# Reshaping a minibinder for a Clostridium helix-turn-helix regulator

The target was a helix-turn-helix transcriptional regulator from Clostridium, possibly a single domain of the full protein, and the binder was an 86-residue miniprotein. Every structure and binding effect here was computed rather than measured, and could be mistaken.

Target sequence: MWEGERMNKILKAARVQRNLTQRELCKIVGIGLNTLVKLEKGDYSTLKYPIMIKLSVALKKTPQELFFKE

Starting binder sequence: SNLAGLSESERLAVFDAEPRTPLRDLAPGYGRKYGLTRRNARRFHRFLRRMGDGFSPKERKVYDRVVDDVMAEFRAAVKRAEAAAQ

The two are predicted to dock like this:
């Protein structure tokens, strides 16, 4: 269980900056929409290492920048 | 499954670009965001172990070794934070 009150603004901004909808990013990474919605809300309970790396590659940001930067 | 689908080039980029680096970089960020406490060390360790679910046995062995190293550093940082609070 995560402290779910902190939206992940960096993950969302990186996606929007690349002009990707949530569904488009999900197709690139190979995840369901609910998984990405959870990640953008700061809920990382379903995040797996390969998906973390695919997001990092797709969005051109390190995993630390995407998930654990303030 | 959620863990299938890294291409070989994506796997190589992850593991050949210093596979410890992506996980090691997470630890300072996690500590700054949530705090350097023993409770958060247990939560961080559980998170890192679950992220490795779905790896082949060979990949899992390498992944777990990196996780153990990262957690040793994180716990050392927790001890230093506890000492500084004395």
């Amino acid at each position: 269980m995560w402290e779910g009150e902190r939206m992940n603004k960096i993950l969302k901004a990186a996606r929007v900056q690349r002009n990707l909808t949530q569904r488009e990013l999900c197709k690139i990474v190979g995840i369901g929409l609910n998984t990405l919605v959870k990640l953008e809300k700061g809920d990382y309970s379903t995040l797996k290492y390969p998906i973390m790396i695919k997001l990092s590659v797709a969005l051109k940001k390190t995993p630390q920048e995407l998930f654990f930067k303030e | 499954s959620n863990l299938a689908g890294l291409s070989e080039s994506e796997r190589l980029a992850v593991f050949d670009a210093e596979p410890r680096t992506p996980l090691r970089d997470l630890a300072p960020g996690y500590g700054r965001k949530y705090g350097l406490t023993r409770r958060n060390a247990r939560r961080f360790h559980r998170f890192l172990r679950r992220m490795g679910d779905g790896f082949s046995p060979k990949e899992r062995k390498v992944y777990d070794r990196v996780v153990d190293d990262v957690m040793a550093e994180f716990r050392a940082a927790v001890k230093r934070a506890e000492a500084a609070a004395q």

The site lay toward the target's C-terminus. It included the loop residues L47 and K48, a helical stretch carrying Y49, P50, M52 and I53, and a later one carrying P63, Q64, F67 and F68.

The starting binder met this surface mainly with its first two helices. Its L23, M51, F55 and Y63 gathered around the target's Y49, while its L26, Y30, K33, Y34 and F47 surrounded the target's F68. Each variant was built on the best design so far, called the working design, and compared with it.

## 1. Y30E/F55L

According to the prediction, the Y30E/F55L variant bound the target far worse than the working design, which at this point was the starting binder. The binder's Y30, in helix 1, had rested against the target's W2 and F68, and its loop residue F55 against the target's Y49 and P50.

The variant could not be placed reliably on the target, so its contacts were unknown. Putting a charged glutamate beside aromatic rings was plausibly costly, but the two changes could not be judged separately.

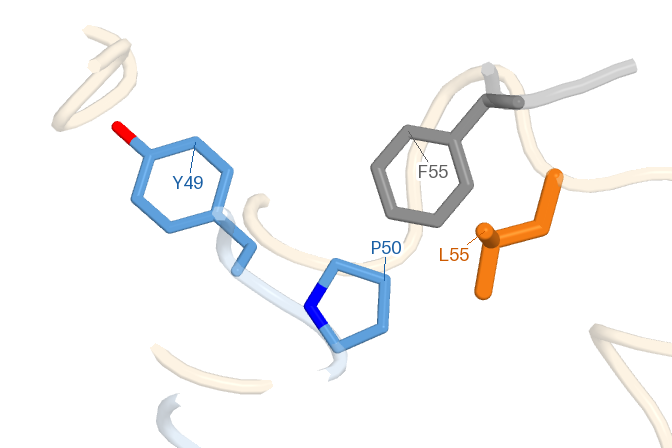
The F55L change beside the target's Y49 and P50, with the old side chain in gray, the new one in orange and target residues in blue. Only one of the repeated predictions is pictured each time, with dashes for its possible hydrogen bonds; the discussion ignores those that don't recur across predictions.

## 2. Y63W

Predicted binding strength for Y63W was far lower than for the working design. The binder's Y63, in helix 3, had leaned on the target's Y49, and tryptophan still did so. However, the binder shifted: its L23 left Y49, and its K33 lost both a hydrogen bond to the backbone of the target's F67 and its contact with F68. The larger ring may have fitted only by displacing the rest of the interface.

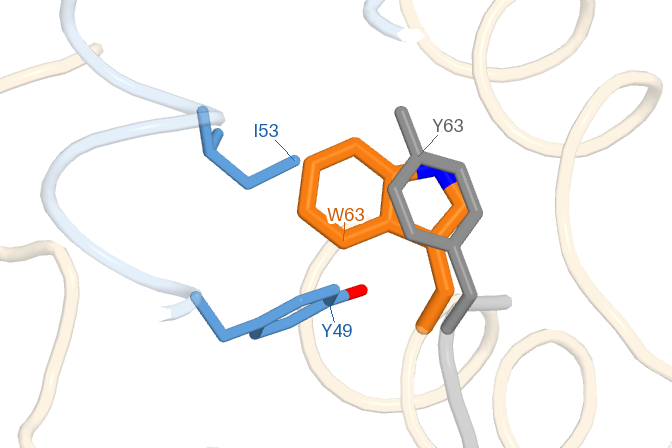
Y63W near the target's Y49 and I53, with the old binder laid onto the new pose.

## 3. L3F/L23D

Assessed for binding to the target, L3F/L23D was predicted to hold on much less strongly than the working design. The binder's L3, in a loop, had only grazed the target's Y49, whereas L23 in helix 1 had sat against it. No dependable pose emerged. Aspartate is short, charged and poorly suited to covering a ring, which made L23D the likelier culprit, though it was not tested alone.

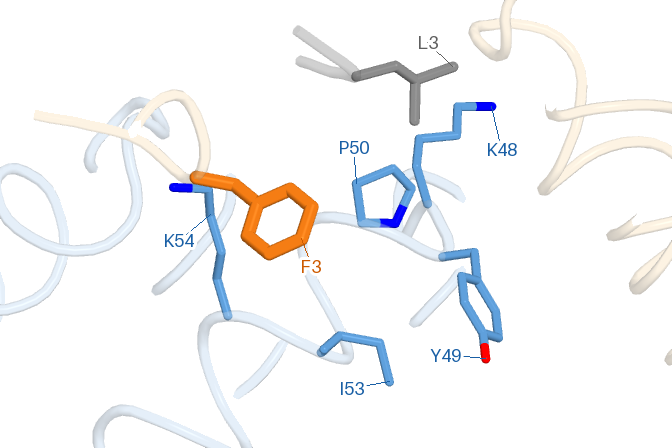
L3F near the target's K48, Y49, P50, I53 and K54, with the variant laid onto the earlier design's pose.

## 4. L26H

The bottom line on L26H was much poorer predicted binding. In the binder's first helix, L26 had nestled among the target's M52, P63, Q64 and F68, and with histidine there the model found no convincing arrangement. Histidine is flat and polar, and its nitrogens need hydrogen-bond partners when buried. This largely nonpolar pocket probably suited both the shape and the greasiness of leucine better.

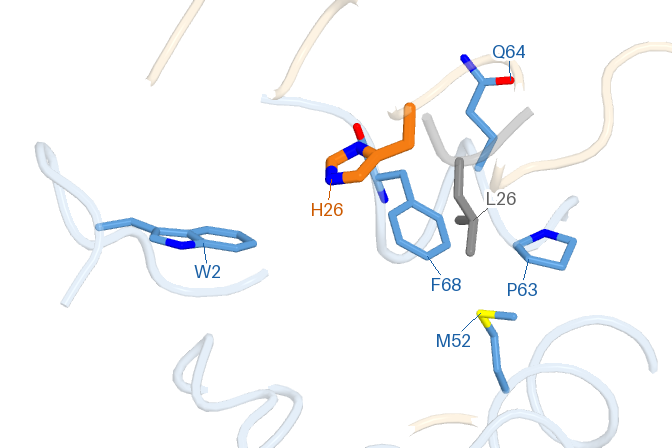
L26H among the target's W2, M52, P63, Q64 and F68.

## 5. M51V

The prediction had M51V binding far worse than the working design. The binder's M51, in helix 2, had lain across the target's L47, K48, Y49 and M52, and formed a backbone-to-backbone hydrogen bond with Y49.

The valine variant had no trustworthy pose. Valine is hydrophobic too, but it is shorter and branches right next to the backbone. It may have failed to reach across the patch, or disturbed the geometry of that hydrogen bond.

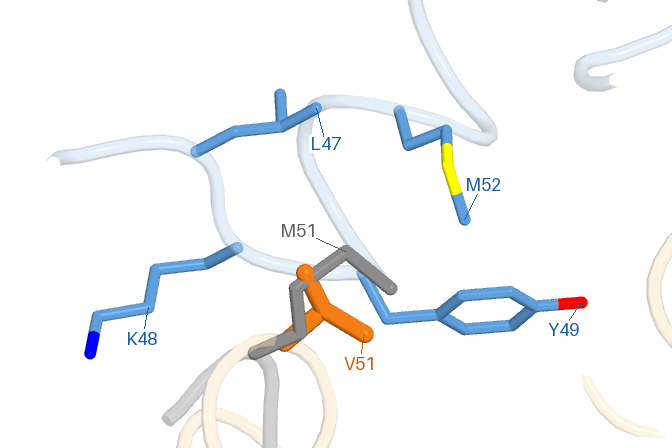
M51V beside the target's L47, K48, Y49 and M52.

## 6. L23F/K33E

Binding for L23F/K33E seemed, in the model, far weaker than for the working design. Both positions were in the binder's first helix, where L23 had touched the target's Y49, and K33 had lain on the target's F68 while hydrogen-bonding to the backbone of F67.

The placement of this variant was too uncertain to read. Phenylalanine might have crowded Y49, and glutamate cannot donate lysine's hydrogen bond, so either change could have contributed.

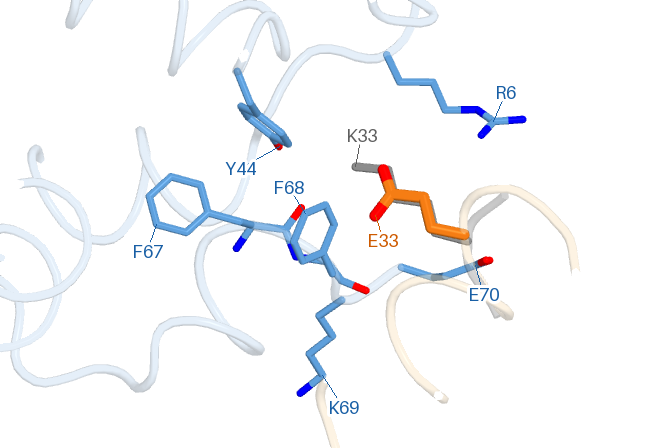
K33E near the target's R6, F67, F68 and E70, with the variant laid onto the earlier design's pose.

## 7. F47M

F47M was predicted to bind the target less strongly than the working design. The binder's F47, in helix 2, had contacted the target's W2, L47 and F68, and methionine kept only F68. The binder's K33 also lost its hold on the target's F67 and F68, and its M51 came away from the target's L47. A broad, rigid ring apparently filled this space and supported its neighbors better than a flexible chain.

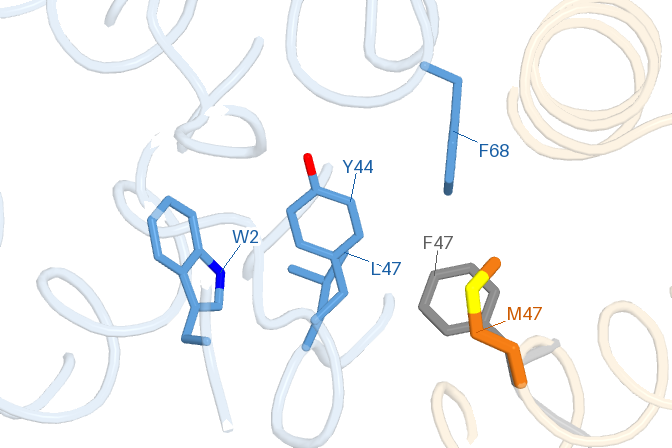
F47M among the target's W2, Y44, L47 and F68.

## 8. D25L/G29A

For D25L/G29A, the verdict was improved predicted binding, and it became the working design. In the binder's first helix, D25 had only brushed the target's Q64, and G29 had scarcely reached Q64 and F68. Both new side chains settled against Q64.

The gain came even though the binder's K33 lost its hydrogen bond to the target's F67, and its F47 lost contact with the target's L47. Extra nonpolar surface may have helped, as may alanine's greater helix preference over glycine. Neither change could be credited alone.

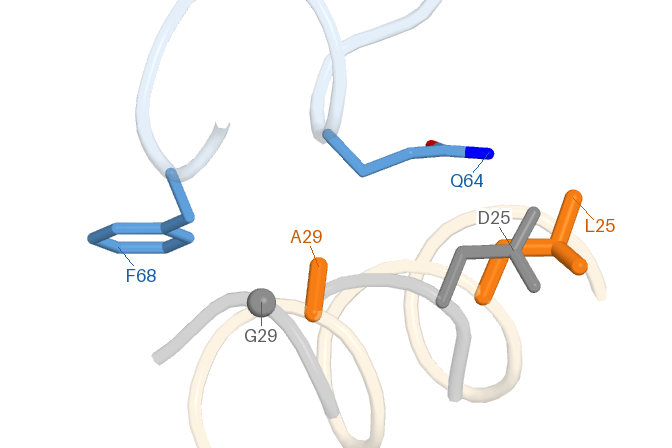
G29A and D25L beside the target's Q64 and F68.

## 9. F55M

According to the prediction, F55M bound better than the working design, so it was carried forward. The binder's loop residue F55 had touched the target's Y49 and P50, while methionine touched only Y49. The contacts therefore did not explain the gain, although a flexible side chain might have fitted more comfortably against the tyrosine.

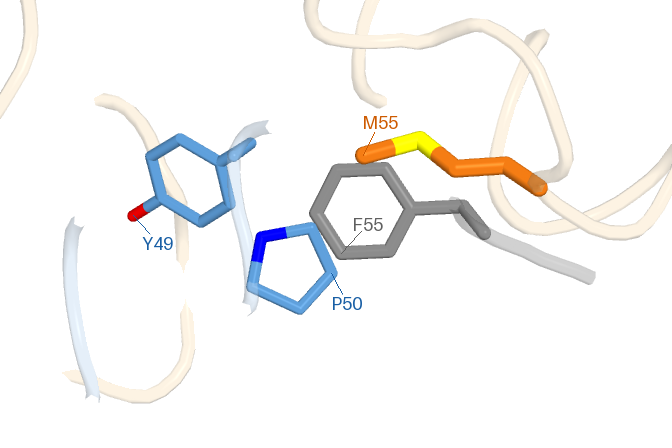
F55M next to the target's Y49 and P50.

## 10. P19V

Predicted binding strength for P19V was higher than for the working design, and this change was kept as well. Proline and valine both rested on the target's Y49 from the binder's first helix. What differed was their surroundings: the binder's E18 gained a backbone hydrogen bond to Y49, while its P22 left that residue. Removing proline's ring constraint may have let the backbone adjust enough to make the new bond.

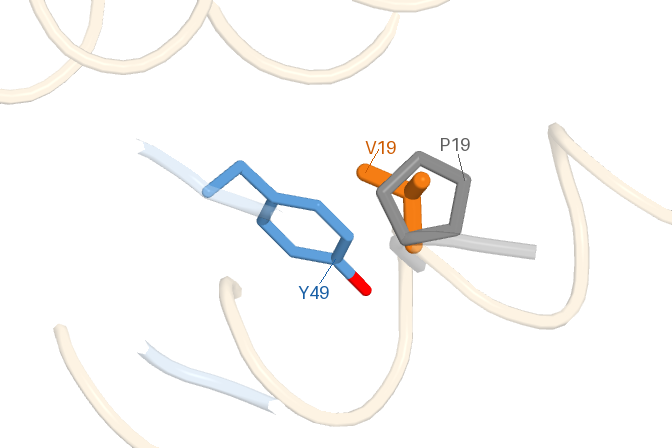
P19V against the target's Y49.

## 11. Y30W/M51V

Y30W/M51V was expected to bind much less strongly than the working design. The binder's Y30 had been resting on the target's F68, and its M51 still spanned the target's L47 through M52, with the backbone bond to Y49. No credible complex was obtained. Since M51V had already caused a large predicted loss on its own, this variant said little about tryptophan at position 30.

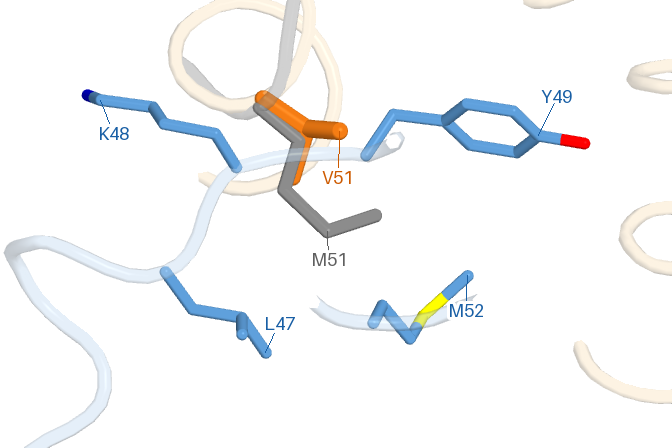
M51V near the target's L47, K48, Y49 and M52, with the variant laid onto the earlier design's pose.

## 12. K33E

On its own, K33E came down to much poorer predicted binding. In the working design, the binder's K33 lay against the target's F68 and E70. Glutamate instead formed a salt bridge with the target's R6. The binder's L25 and A29 picked up contacts with the target's Q64 and F68 respectively, but its F47 lost the target's L47 and F68.

The new salt bridge evidently did not make up for the losses. Lysine's long nonpolar stem and positive tip probably suited a spot beside an aromatic ring and an acidic residue. This change might also have accounted for the L23F/K33E result.

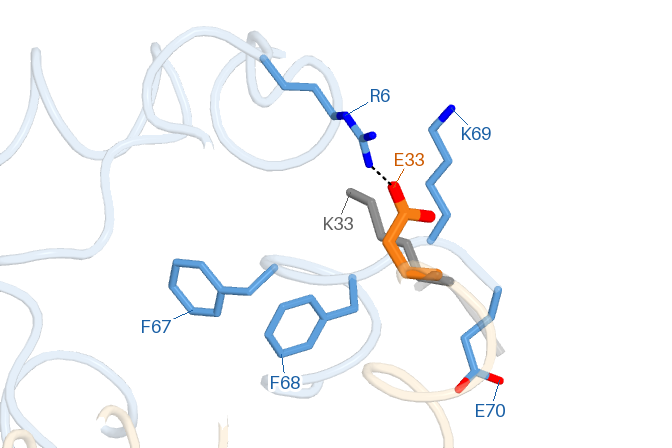
K33E near the target's R6, F67, F68, K69 and E70.

## 13. R32N

The prediction had R32N binding about as well as the working design, and the change was not adopted. The binder's R32, in helix 1, had only skimmed the target's E70, and asparagine made no lasting contact with the target. Unlike its neighbor K33, this positive charge seemed to contribute little.

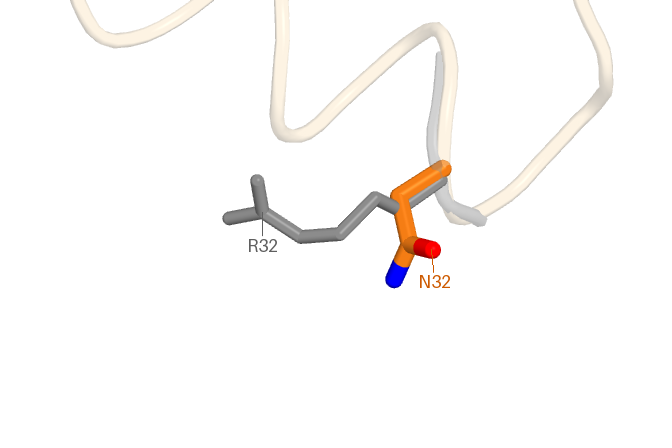
R32N, with no target residue close enough to be drawn.

## 14. D53W

Modelled binding strength for D53W was roughly level with the working design, which stayed as it was. The binder's loop residue D53 had both touched the target's K48 and formed a salt bridge with it. Tryptophan kept the contact but not the bridge, and the binder's R50 lost its backbone hydrogen bond to K48. A large ring against the lysine's stem may have offset those losses, or the polar links may have been worth little.

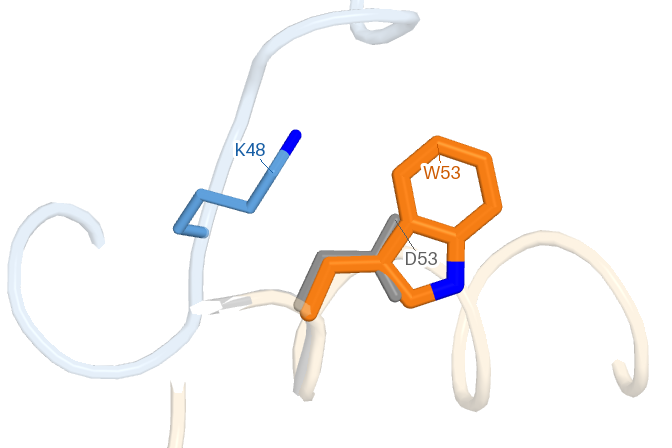
D53W beside the target's K48.

## 15. L23V

L23V was predicted to bind about as strongly as the working design and was not kept. Valine in the binder's first helix still touched the target's Y49, as leucine had, although the binder's E18 lost its backbone hydrogen bond to that residue. A smaller aliphatic side chain was apparently enough here. The result also cautioned against crediting the P19V gain entirely to the E18 bond.

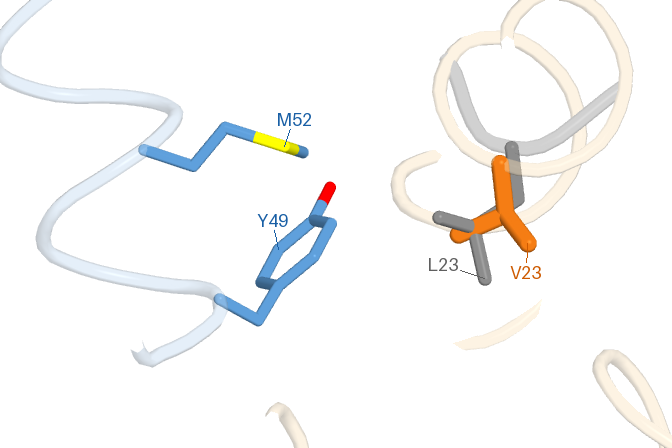
L23V near the target's Y49 and M52.

## 16. L26F/F44L

The upshot for L26F/F44L was much poorer predicted binding. Phenylalanine at binder position 26 kept the target's F68 and reached W2, but gave up leucine's contacts with M52, P63 and Q64. The binder's F44, in helix 2, had been marginally in touch with F68, and leucine there made no consistent contact.

The binder moved, and its P22, L23 and Y30 came away from the target's I53, Y49 and F68 respectively, while its K33 gained a salt bridge to the target's E5. The ring at 26 may have been a poor fit for the pocket, though F44L could have shared the blame.

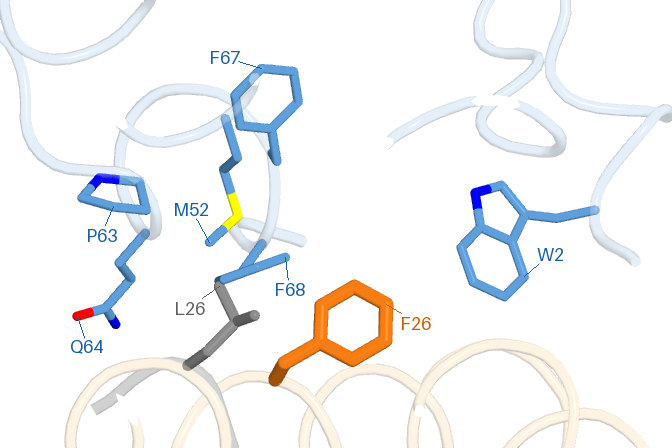
L26F among the target's W2, M52, P63, Q64, F67 and F68.

## 17. P22Y/A29F

According to the prediction, P22Y/A29F bound worse than the working design. Both changes enlarged side chains on the binder's first helix. Y22 extended proline's contact with the target's I53 to take in Y49, P63 and Q64, while F29 traded alanine's contact with Q64 for F68, K69 and E70.

The pose shifted. The binder's L25 and M55 gained the target's Q64 and P50 respectively, and its E18 swapped a backbone hydrogen bond to Y49 for another hydrogen bond to it. Meanwhile, the binder's L23 lost Y49 and its L26 lost P63. Together, the new rings may have levered the helix out of a better fit, despite touching more of the target.

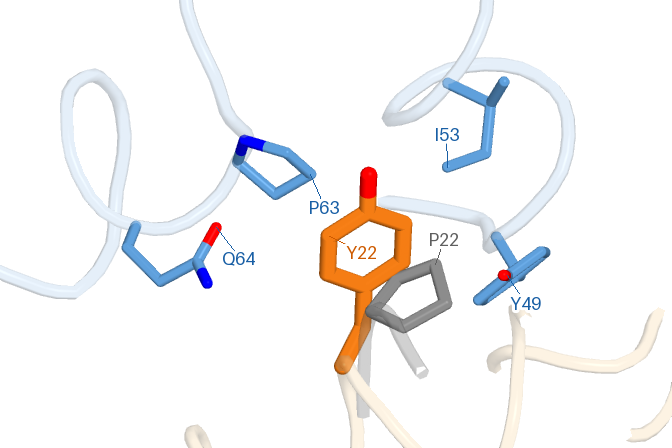
P22Y among the target's Y49, I53, P63 and Q64.

## 18. P22L/L26N

Predicted binding strength for P22L/L26N was far lower than for the working design. Asparagine at binder position 26 retained only the target's F68. Leucine at 22 left proline's partner I53 for the target's M52, P63 and F68, which L26 had previously covered.

In the shifted pose, the binder's F15 reached the target's Y49, but its E18 and L23 lost their links to Y49 and its Y30 left F68. A plausible reading was that polar asparagine suited the pocket poorly and L22 slid in to replace it, although the changes were not separated.

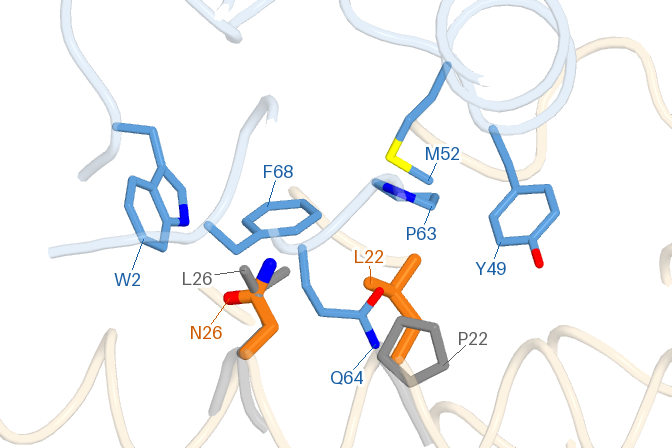
P22L/L26N near the target's W2, Y49, M52, P63, Q64 and F68, with the old binder laid onto the new pose.

## The final design and what the target wants

The best design was the one reached with variant 10, carrying P19V/D25L/G29A/F55M. It was predicted to bind far better than the starting binder, and its interface was modelled with confidence.

Final binder sequence: SNLAGLSESERLAVFDAEVRTPLRLLAPAYGRKYGLTRRNARRFHRFLRRMGDGMSPKERKVYDRVVDDVMAEFRAAVKRAEAAAQ

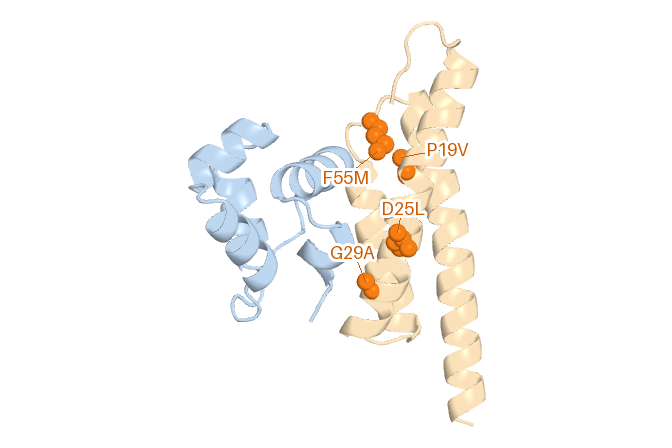
The whole final complex, with the target in pale blue, the binder in pale orange and the side chains that differ from the start as orange spheres.

The predictions favored close, mostly nonpolar packing around the target's Y49 and F68. At Y49, they favored the binder's M51, with its long unbranched side chain and backbone hydrogen bond, supported by valine at 19, leucine or valine at 23, methionine at 55 and tyrosine at 63. Around F68, they favored leucine at binder position 26, filling the pocket formed with the target's M52, P63 and Q64, along with phenylalanine at 47 and lysine at 33. The binder's Y30 and Y34 also covered F68, but neither was tested alone.

Near the target's Q64, the predictions favored leucine at binder position 25 and alanine at 29 as a pair, though the L25 contact did not persist in the final model. Binder positions 32 and 53 each tolerated losing their charge.

The things to avoid, on these predictions, were replacing the binder's L26, shortening M51 to valine, removing the ring at 47, making 33 acidic, and adding bulk at 63 or at 22 and 29 together. Every variant that shifted the pose was predicted to bind worse, even when it gained new contacts, so the models favored modest changes that left the packing around Y49 and F68 in place.